User: The target is an SRPBCC family protein from Actinomycetota.

Target sequence: MKVSGERDFQAPRGTVWQVLNDPAQMARMMPGVESFDIQDDKHWRAHVKIPLGLGGLRMSIDFEKAEEREPDFAKLHAKGNGVGAIMNMDTSFHLIEADGGAGTHMNWEAEVHILGPVASMGQRVLQPIVNQQVAQVLGALDKQVQEAEGMTSGGQGDAGTSEPTSTEDT

Starting binder sequence: SNYDFDFEELEISEEEFYRIARRLRRRFDNGELSFDELLEYVKRRLGLDPDDDYELQRLYGIAIYIFYYLENQ

Reply: All the structures and outcomes discussed here are computed predictions, untested by experiment.

User: The first candidate is p.Glu71Tyr, in the binder's third helix, where the glutamate rests against target Ser120. Is it worth synthesizing for tighter binding?

Reply: No, it is predicted to bind worse than the starting design. It has no reliable placement on the target, so contacts cannot explain why.

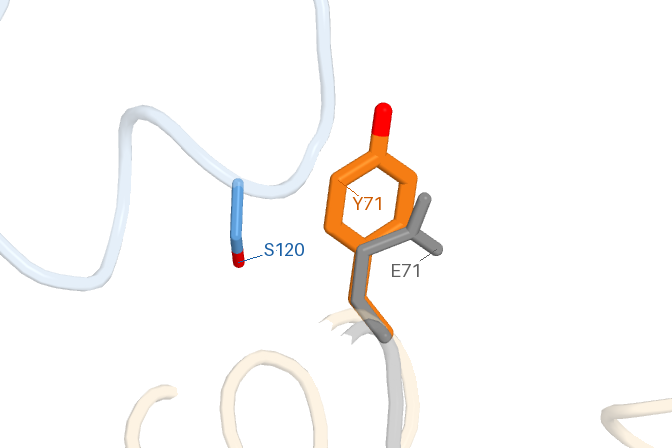
The p.Glu71Tyr substitution is overlaid on the earlier pose near target Ser120, with the old side chain gray, the new one orange and target residues blue. The close-ups each come from a single predicted structure, whose polar contacts are dashed; the text follows the consensus of the predictions, so the two can differ.

User: Binder Tyr3 touches target Gly116 and Pro117 and hydrogen-bonds to the Gly116 backbone, while binder Asp36 bonds to the backbone of target Leu54. Does p.Tyr3Gln with p.Asp36Val outperform the running best?

Reply: No, it underperforms in the predictions, and its pose is uncertain. Losing the ring's packing or the aspartate's hydrogen bond could be responsible.

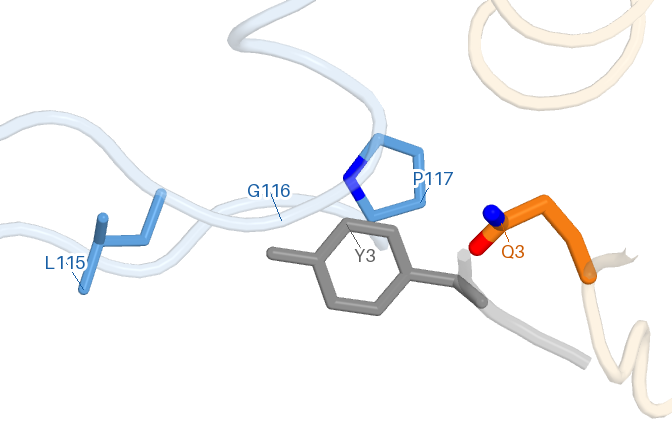
The p.Tyr3Gln substitution is overlaid on the earlier pose beside target Leu115, Gly116 and Pro117.

User: Would p.Phe35Tyr with p.Glu71Asn be worth keeping? Phe35, in the binder's second helix, lies against target Leu52 and Met121, and Glu71 meets target Ser120.

Reply: No, predicted binding declines, and no dependable pose emerges. A hydroxyl may be unwelcome between those nonpolar target side chains, though the asparagine could also contribute.

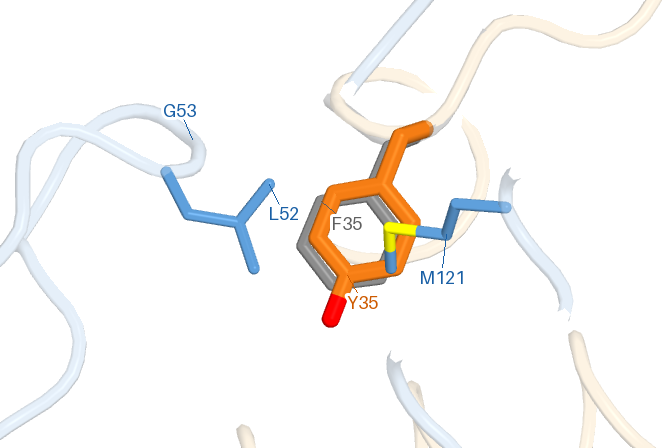
The p.Phe35Tyr substitution is superimposed on the earlier pose near target Leu52, Gly53 and Met121.

User: Does p.Phe35Ala with p.Tyr65Leu make the binder stickier? These replace the ring touching target Leu52 and Met121 and a third-helix ring touching target Pro117.

Reply: No, it is modelled as less sticky, with no settled placement. Both side chains shrink, so either may leave a hydrophobic surface poorly covered.

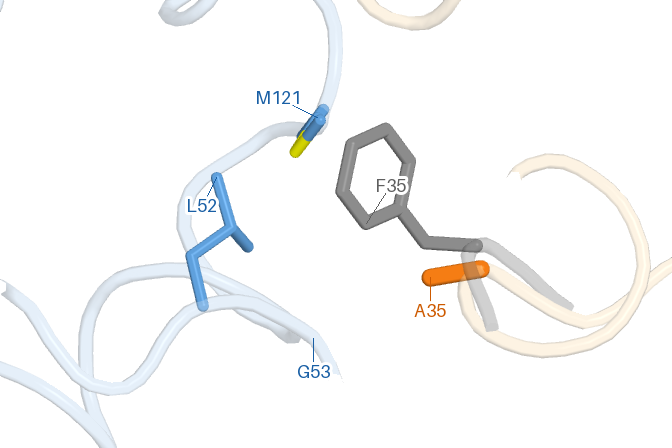
The p.Phe35Ala substitution is overlaid on the earlier pose near target Leu52, Gly53 and Met121.

User: In the binder's third helix, Ile64 contacts target Leu57, Pro117 and Val118, and Phe67 contacts target Ser120 and Met121. Is p.Ile64Tyr with p.Phe67Leu worth making?

Reply: No, weaker binding is expected, and the pose is unreliable. Tyrosine may be too bulky for the isoleucine's place, or leucine may cover less surface than phenylalanine.

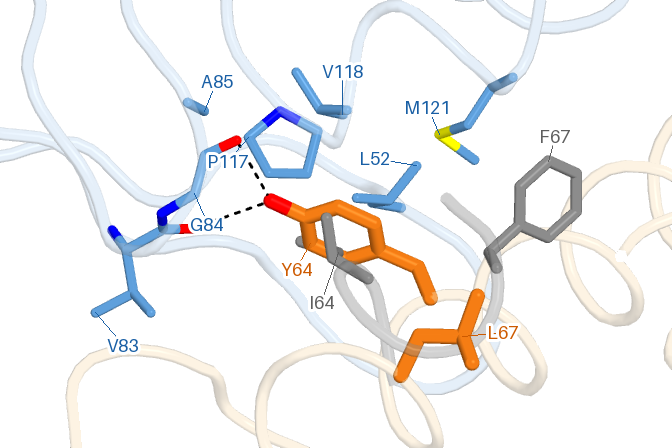
The p.Ile64Tyr and p.Phe67Leu substitutions appear with target residues including Leu52, Val83, Pro117, Val118 and Met121.

User: Does p.Phe35Leu with p.Phe67Trp outperform the running best? Both phenylalanines touch target Met121, with the first also reaching target Leu52 and the second target Ser120.

Reply: Yes, it is predicted to outperform the starting design and becomes the running best. Binder Leu35 keeps the same partners, as does Trp67, which adds a hydrogen bond to the backbone of target Ser120. Elsewhere, binder Tyr60 loses its bond to the backbone of target Leu52, and binder Ile64 loses contact with target Leu57. Tryptophan's ring NH offers a donor that phenylalanine lacks, which may help, but neither substitution is tried alone.

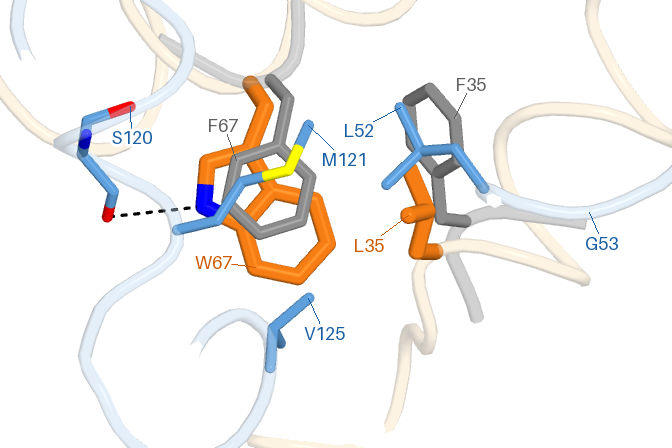
The p.Phe35Leu and p.Phe67Trp substitutions appear with target Leu52, Gly53, Ser120, Met121 and Val125.

User: In the binder's third helix, Asp53 now forms salt bridges with target Lys49 and Arg58, while Tyr68 leans on target Pro117 and Ser120. Would p.Asp53Thr with p.Tyr68His be worth adopting?

Reply: No, predicted binding declines sharply, leaving no trustworthy pose. Neutral threonine cannot form salt bridges, and histidine offers a smaller, more polar ring, so either could be costly.

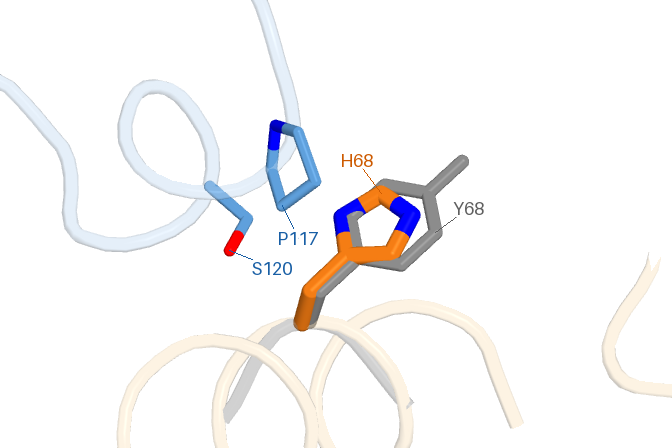
The p.Tyr68His substitution is overlaid on the earlier pose beside target Pro117 and Ser120.

User: Does p.Leu35Met with p.Leu59Val make it stickier? Binder Leu35 sits against target Leu52 and Met121, while Leu59, in the third helix, only grazes target Leu54.

Reply: No, it is predicted to be less sticky. The binder takes a different pose, with its Met35 against target Pro117, Ser120 and Met121 and its Val59 making no consistent contact. One or both leucines may help support the earlier arrangement.

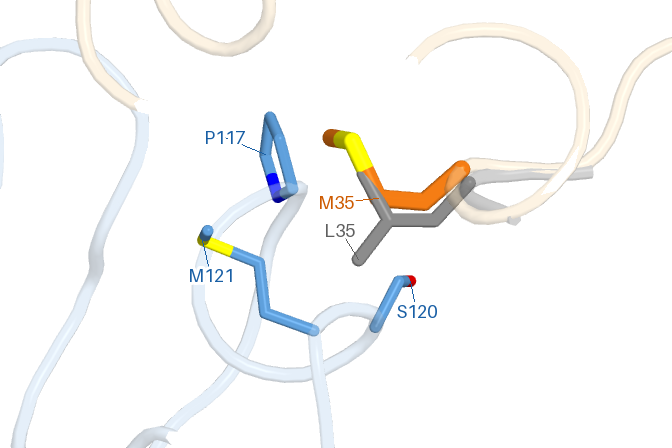
The p.Leu35Met substitution appears near target Pro117, Ser120 and Met121, with the old binder superimposed on the new pose.

User: Tyr54, in the binder's third helix, has no lasting contact with the target. Is p.Tyr54Arg worth synthesizing?

Reply: Yes, likely so: predicted binding improves, and Arg54 joins Leu35 and Trp67 in the running best. The arginine makes no lasting contact either, so the contacts do not explain the gain.

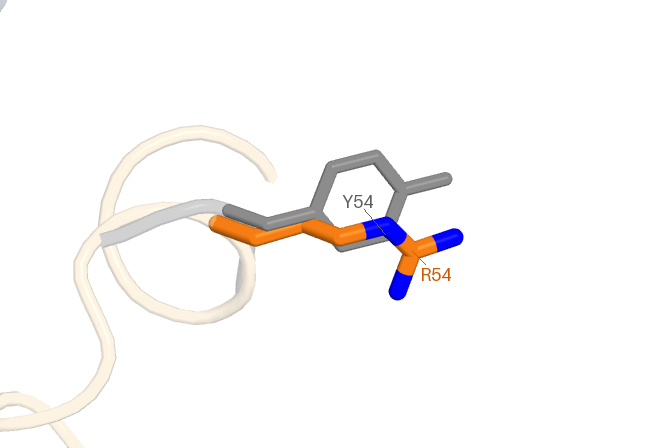
The p.Tyr54Arg substitution is shown with no target residue close enough to draw.

User: Binder Gln57, in the third helix, lies against target Arg58 and hydrogen-bonds to the backbones of target Gly56 and Arg58. Binder Tyr68 still touches target Pro117 and Ser120. Does p.Gln57Glu with p.Tyr68Val beat the running best?

Reply: No, it is predicted to fall far short, with no reliable placement. Glutamate lacks the amide's hydrogen-bond donor, which may matter more than gaining a negative charge near arginine. Valine also has less reach than tyrosine and suits helices poorly, so the blame cannot be assigned.

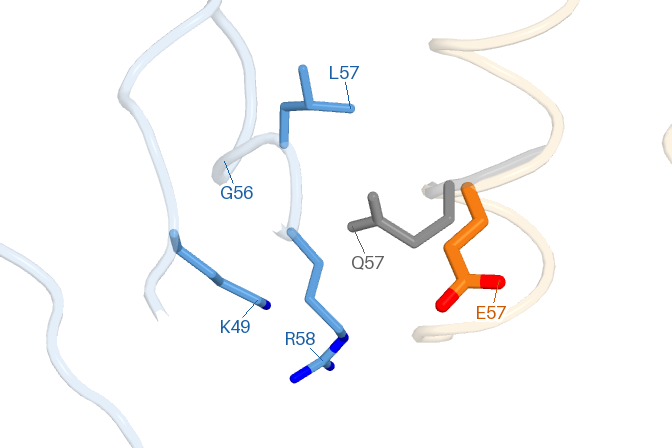
The p.Gln57Glu substitution is overlaid on the earlier pose near target Lys49, Gly56, Leu57 and Arg58.

User: Would p.Tyr60Val be worth keeping? This third-helix tyrosine nestles against target Leu52, Gly56 and Leu57 and hydrogen-bonds to the target backbone at Gly53, Gly55 and Gly56.

Reply: No, computed binding drops steeply, and the pose becomes uncertain. This lone substitution points directly to the tyrosine. Glycine-rich loops leave their backbone accessible, and valine probably fails because it has neither a hydroxyl to bond there nor a ring to span the neighboring leucines.

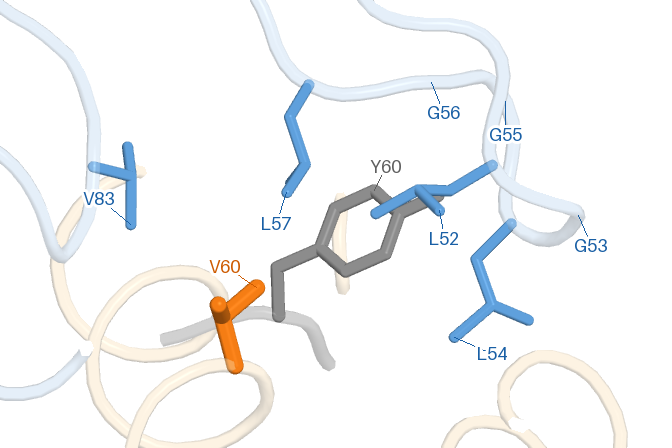
The p.Tyr60Val substitution appears with target Leu52 through Leu57 and Val83.

User: Binder Leu39, in the second helix, brushes target Leu52, Gly53 and Leu54, and Gly61, in the third, just reaches target Val83. Does p.Leu39Glu with p.Gly61Arg make it stickier?

Reply: No, it is modelled as far less sticky, without a dependable pose. Both substitutions put charge near nonpolar groups, and arginine may not fit where glycine does.

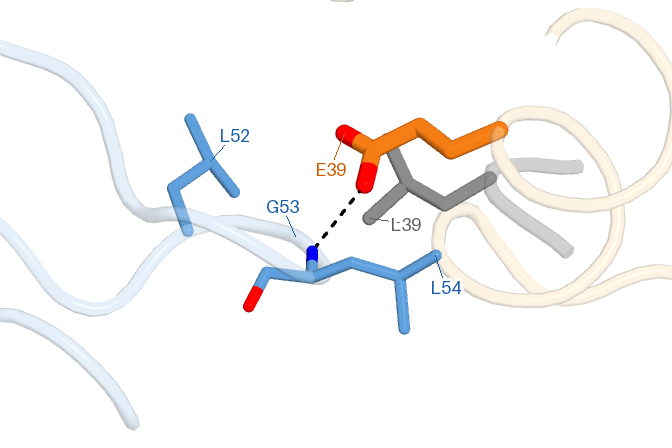
The p.Leu39Glu substitution appears beside target Leu52, Gly53 and Leu54.

User: Is p.Leu35Tyr with p.Leu39Phe worth making? The first leucine contacts target Leu52 and Met121, and the second skims target Leu52 through Leu54.

Reply: No, much weaker binding is expected. Binder Tyr35 meets target Met121 and Val125, leaving Leu52, while binder Phe39 finds no steady partner. Binder Tyr3 gains contact with target Pro117, and Tyr60 regains its bond to the target Leu52 backbone. However, binder Ile64 loses target Gly84 and Met121, and binder Trp67 also loses Met121. The larger rings may disturb the packing around that methionine.

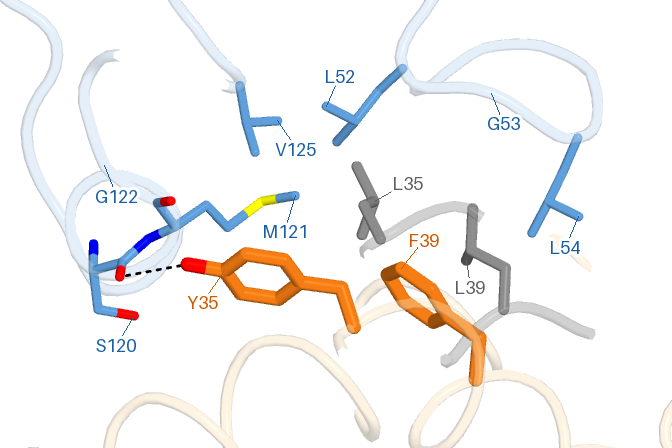
The p.Leu35Tyr and p.Leu39Phe substitutions appear with target Leu52 through Leu54, Ser120 through Gly122, and Val125.

User: Binder Asp36 now only grazes target Gly53, and binder Glu71 rests on target Ser120. Does p.Asp36Ile with p.Glu71Tyr outperform the running best?

Reply: Yes, it does in the predictions, and both substitutions carry forward. Binder Ile36 settles against target Gly53 and Leu54, while Tyr71 keeps the contact with target Ser120. Binder Leu39 gains firmer contact with target Gly53, although binder Leu56 loses target Leu54.

Since p.Glu71Tyr alone hurts the starting design, nonpolar packing by isoleucine is a plausible source of the gain. The background has changed, though, and the similar p.Asp36Val loses when paired with p.Tyr3Gln, so the credit remains uncertain.

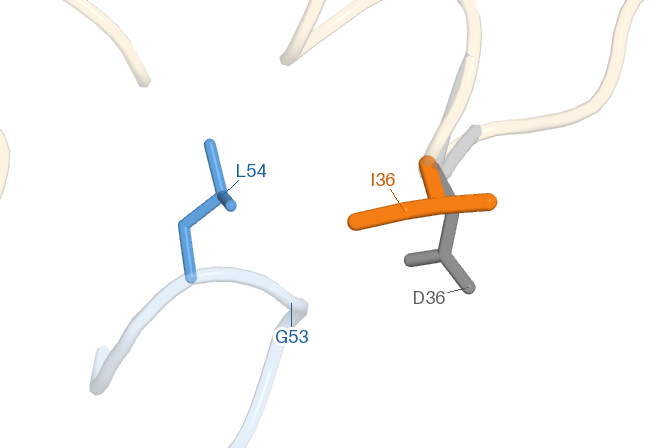
The p.Asp36Ile substitution appears beside target Gly53 and Leu54.

User: Would p.Asp53Phe with p.Tyr71His be worth adopting? The aspartate pairs with target Lys49 and Arg58, and the tyrosine touches target Ser120.

Reply: No, predicted binding declines greatly, with no settled pose. Both candidates that remove this aspartate fare badly, suggesting that its salt bridges matter, though each carries a second substitution.

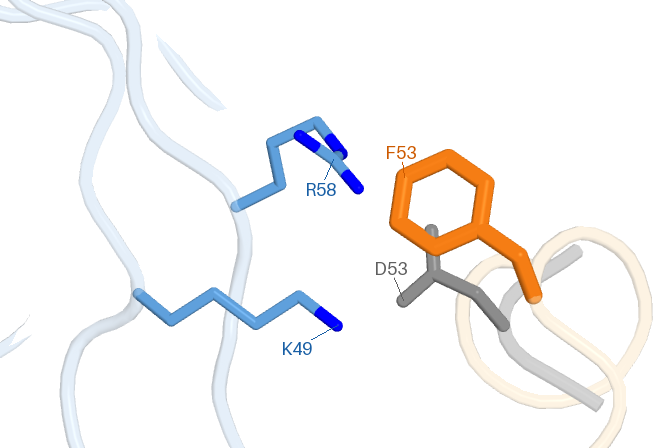
The p.Asp53Phe substitution is overlaid on the earlier pose near target Lys49 and Arg58.

User: Does p.Pro50Leu with p.Tyr71Pro make it stickier? Pro50, in a binder loop, lightly touches target Leu54, and binder Tyr71 lies against target Ser120.

Reply: No, it is predicted to be far less sticky and cannot be placed reliably. Proline lacks a backbone NH and may disrupt the end of the third helix, while removing the loop's proline may loosen that region.

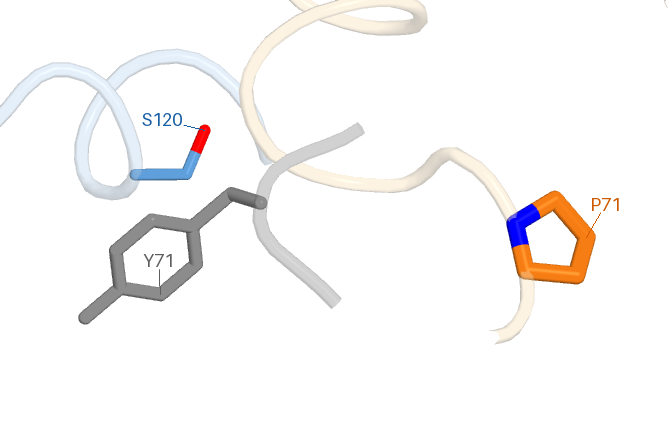
The p.Tyr71Pro substitution is superimposed on the earlier pose beside target Ser120.

User: Which design is best overall?

Reply: It carries p.Phe35Leu, p.Asp36Ile, p.Tyr54Arg, p.Phe67Trp and p.Glu71Tyr. It is predicted to bind far better than the starting design, and its interface is modelled with confidence.

Final sequence: SNYDFDFEELEISEEEFYRIARRLRRRFDNGELSLIELLEYVKRRLGLDPDDDRELQRLYGIAIYIWYYLYNQ

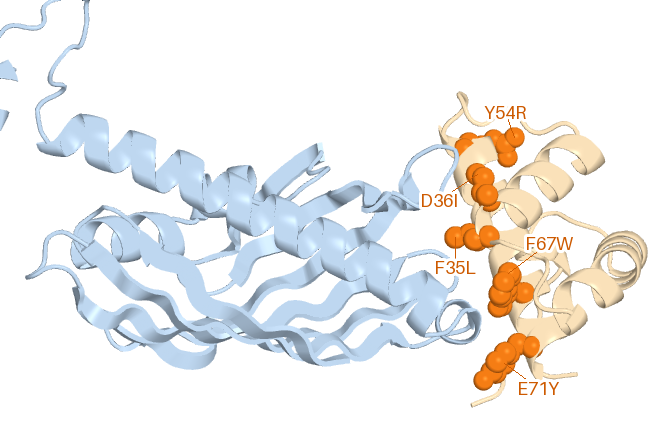
The final complex shows the target in pale blue and the binder in pale orange, with side chains that differ from the start as orange spheres.

User: What does this target want from a binder?

Reply: The predictions favor specific polar contacts flanked by nonpolar packing. Binder Tyr60 has the clearest support, with its ring against target Leu52 and Leu57 and hydrogen bonds to the glycine-rich backbone between them. Paired substitutions also suggest keeping an acid at binder position 53 for target Lys49 and Arg58, and an amide at 57 for the backbone of target Gly56 and Arg58.

Aliphatic side chains are favored at binder positions 35, 36 and 39, covering target Leu52 through Leu54 and Met121, and at 64, against target Pro117, Val118 and Met121. Aromatics at binder positions 65, 67, 68 and 71 line the target helix from Pro117 to Met121, with Trp67 adding a backbone hydrogen bond, although tyrosine at 71 shows no benefit alone. Binder Arg54 is favored for reasons the contacts do not reveal.

The predictions argue against replacing binder Tyr60 with a small nonpolar residue. Less certainly, because these changes come in pairs, they disfavor removing the charge at 53, glutamate at 57, tyrosine at 35 or 64, charges at 39 and 61, smaller side chains at 65, 67 or 68, and proline at 71.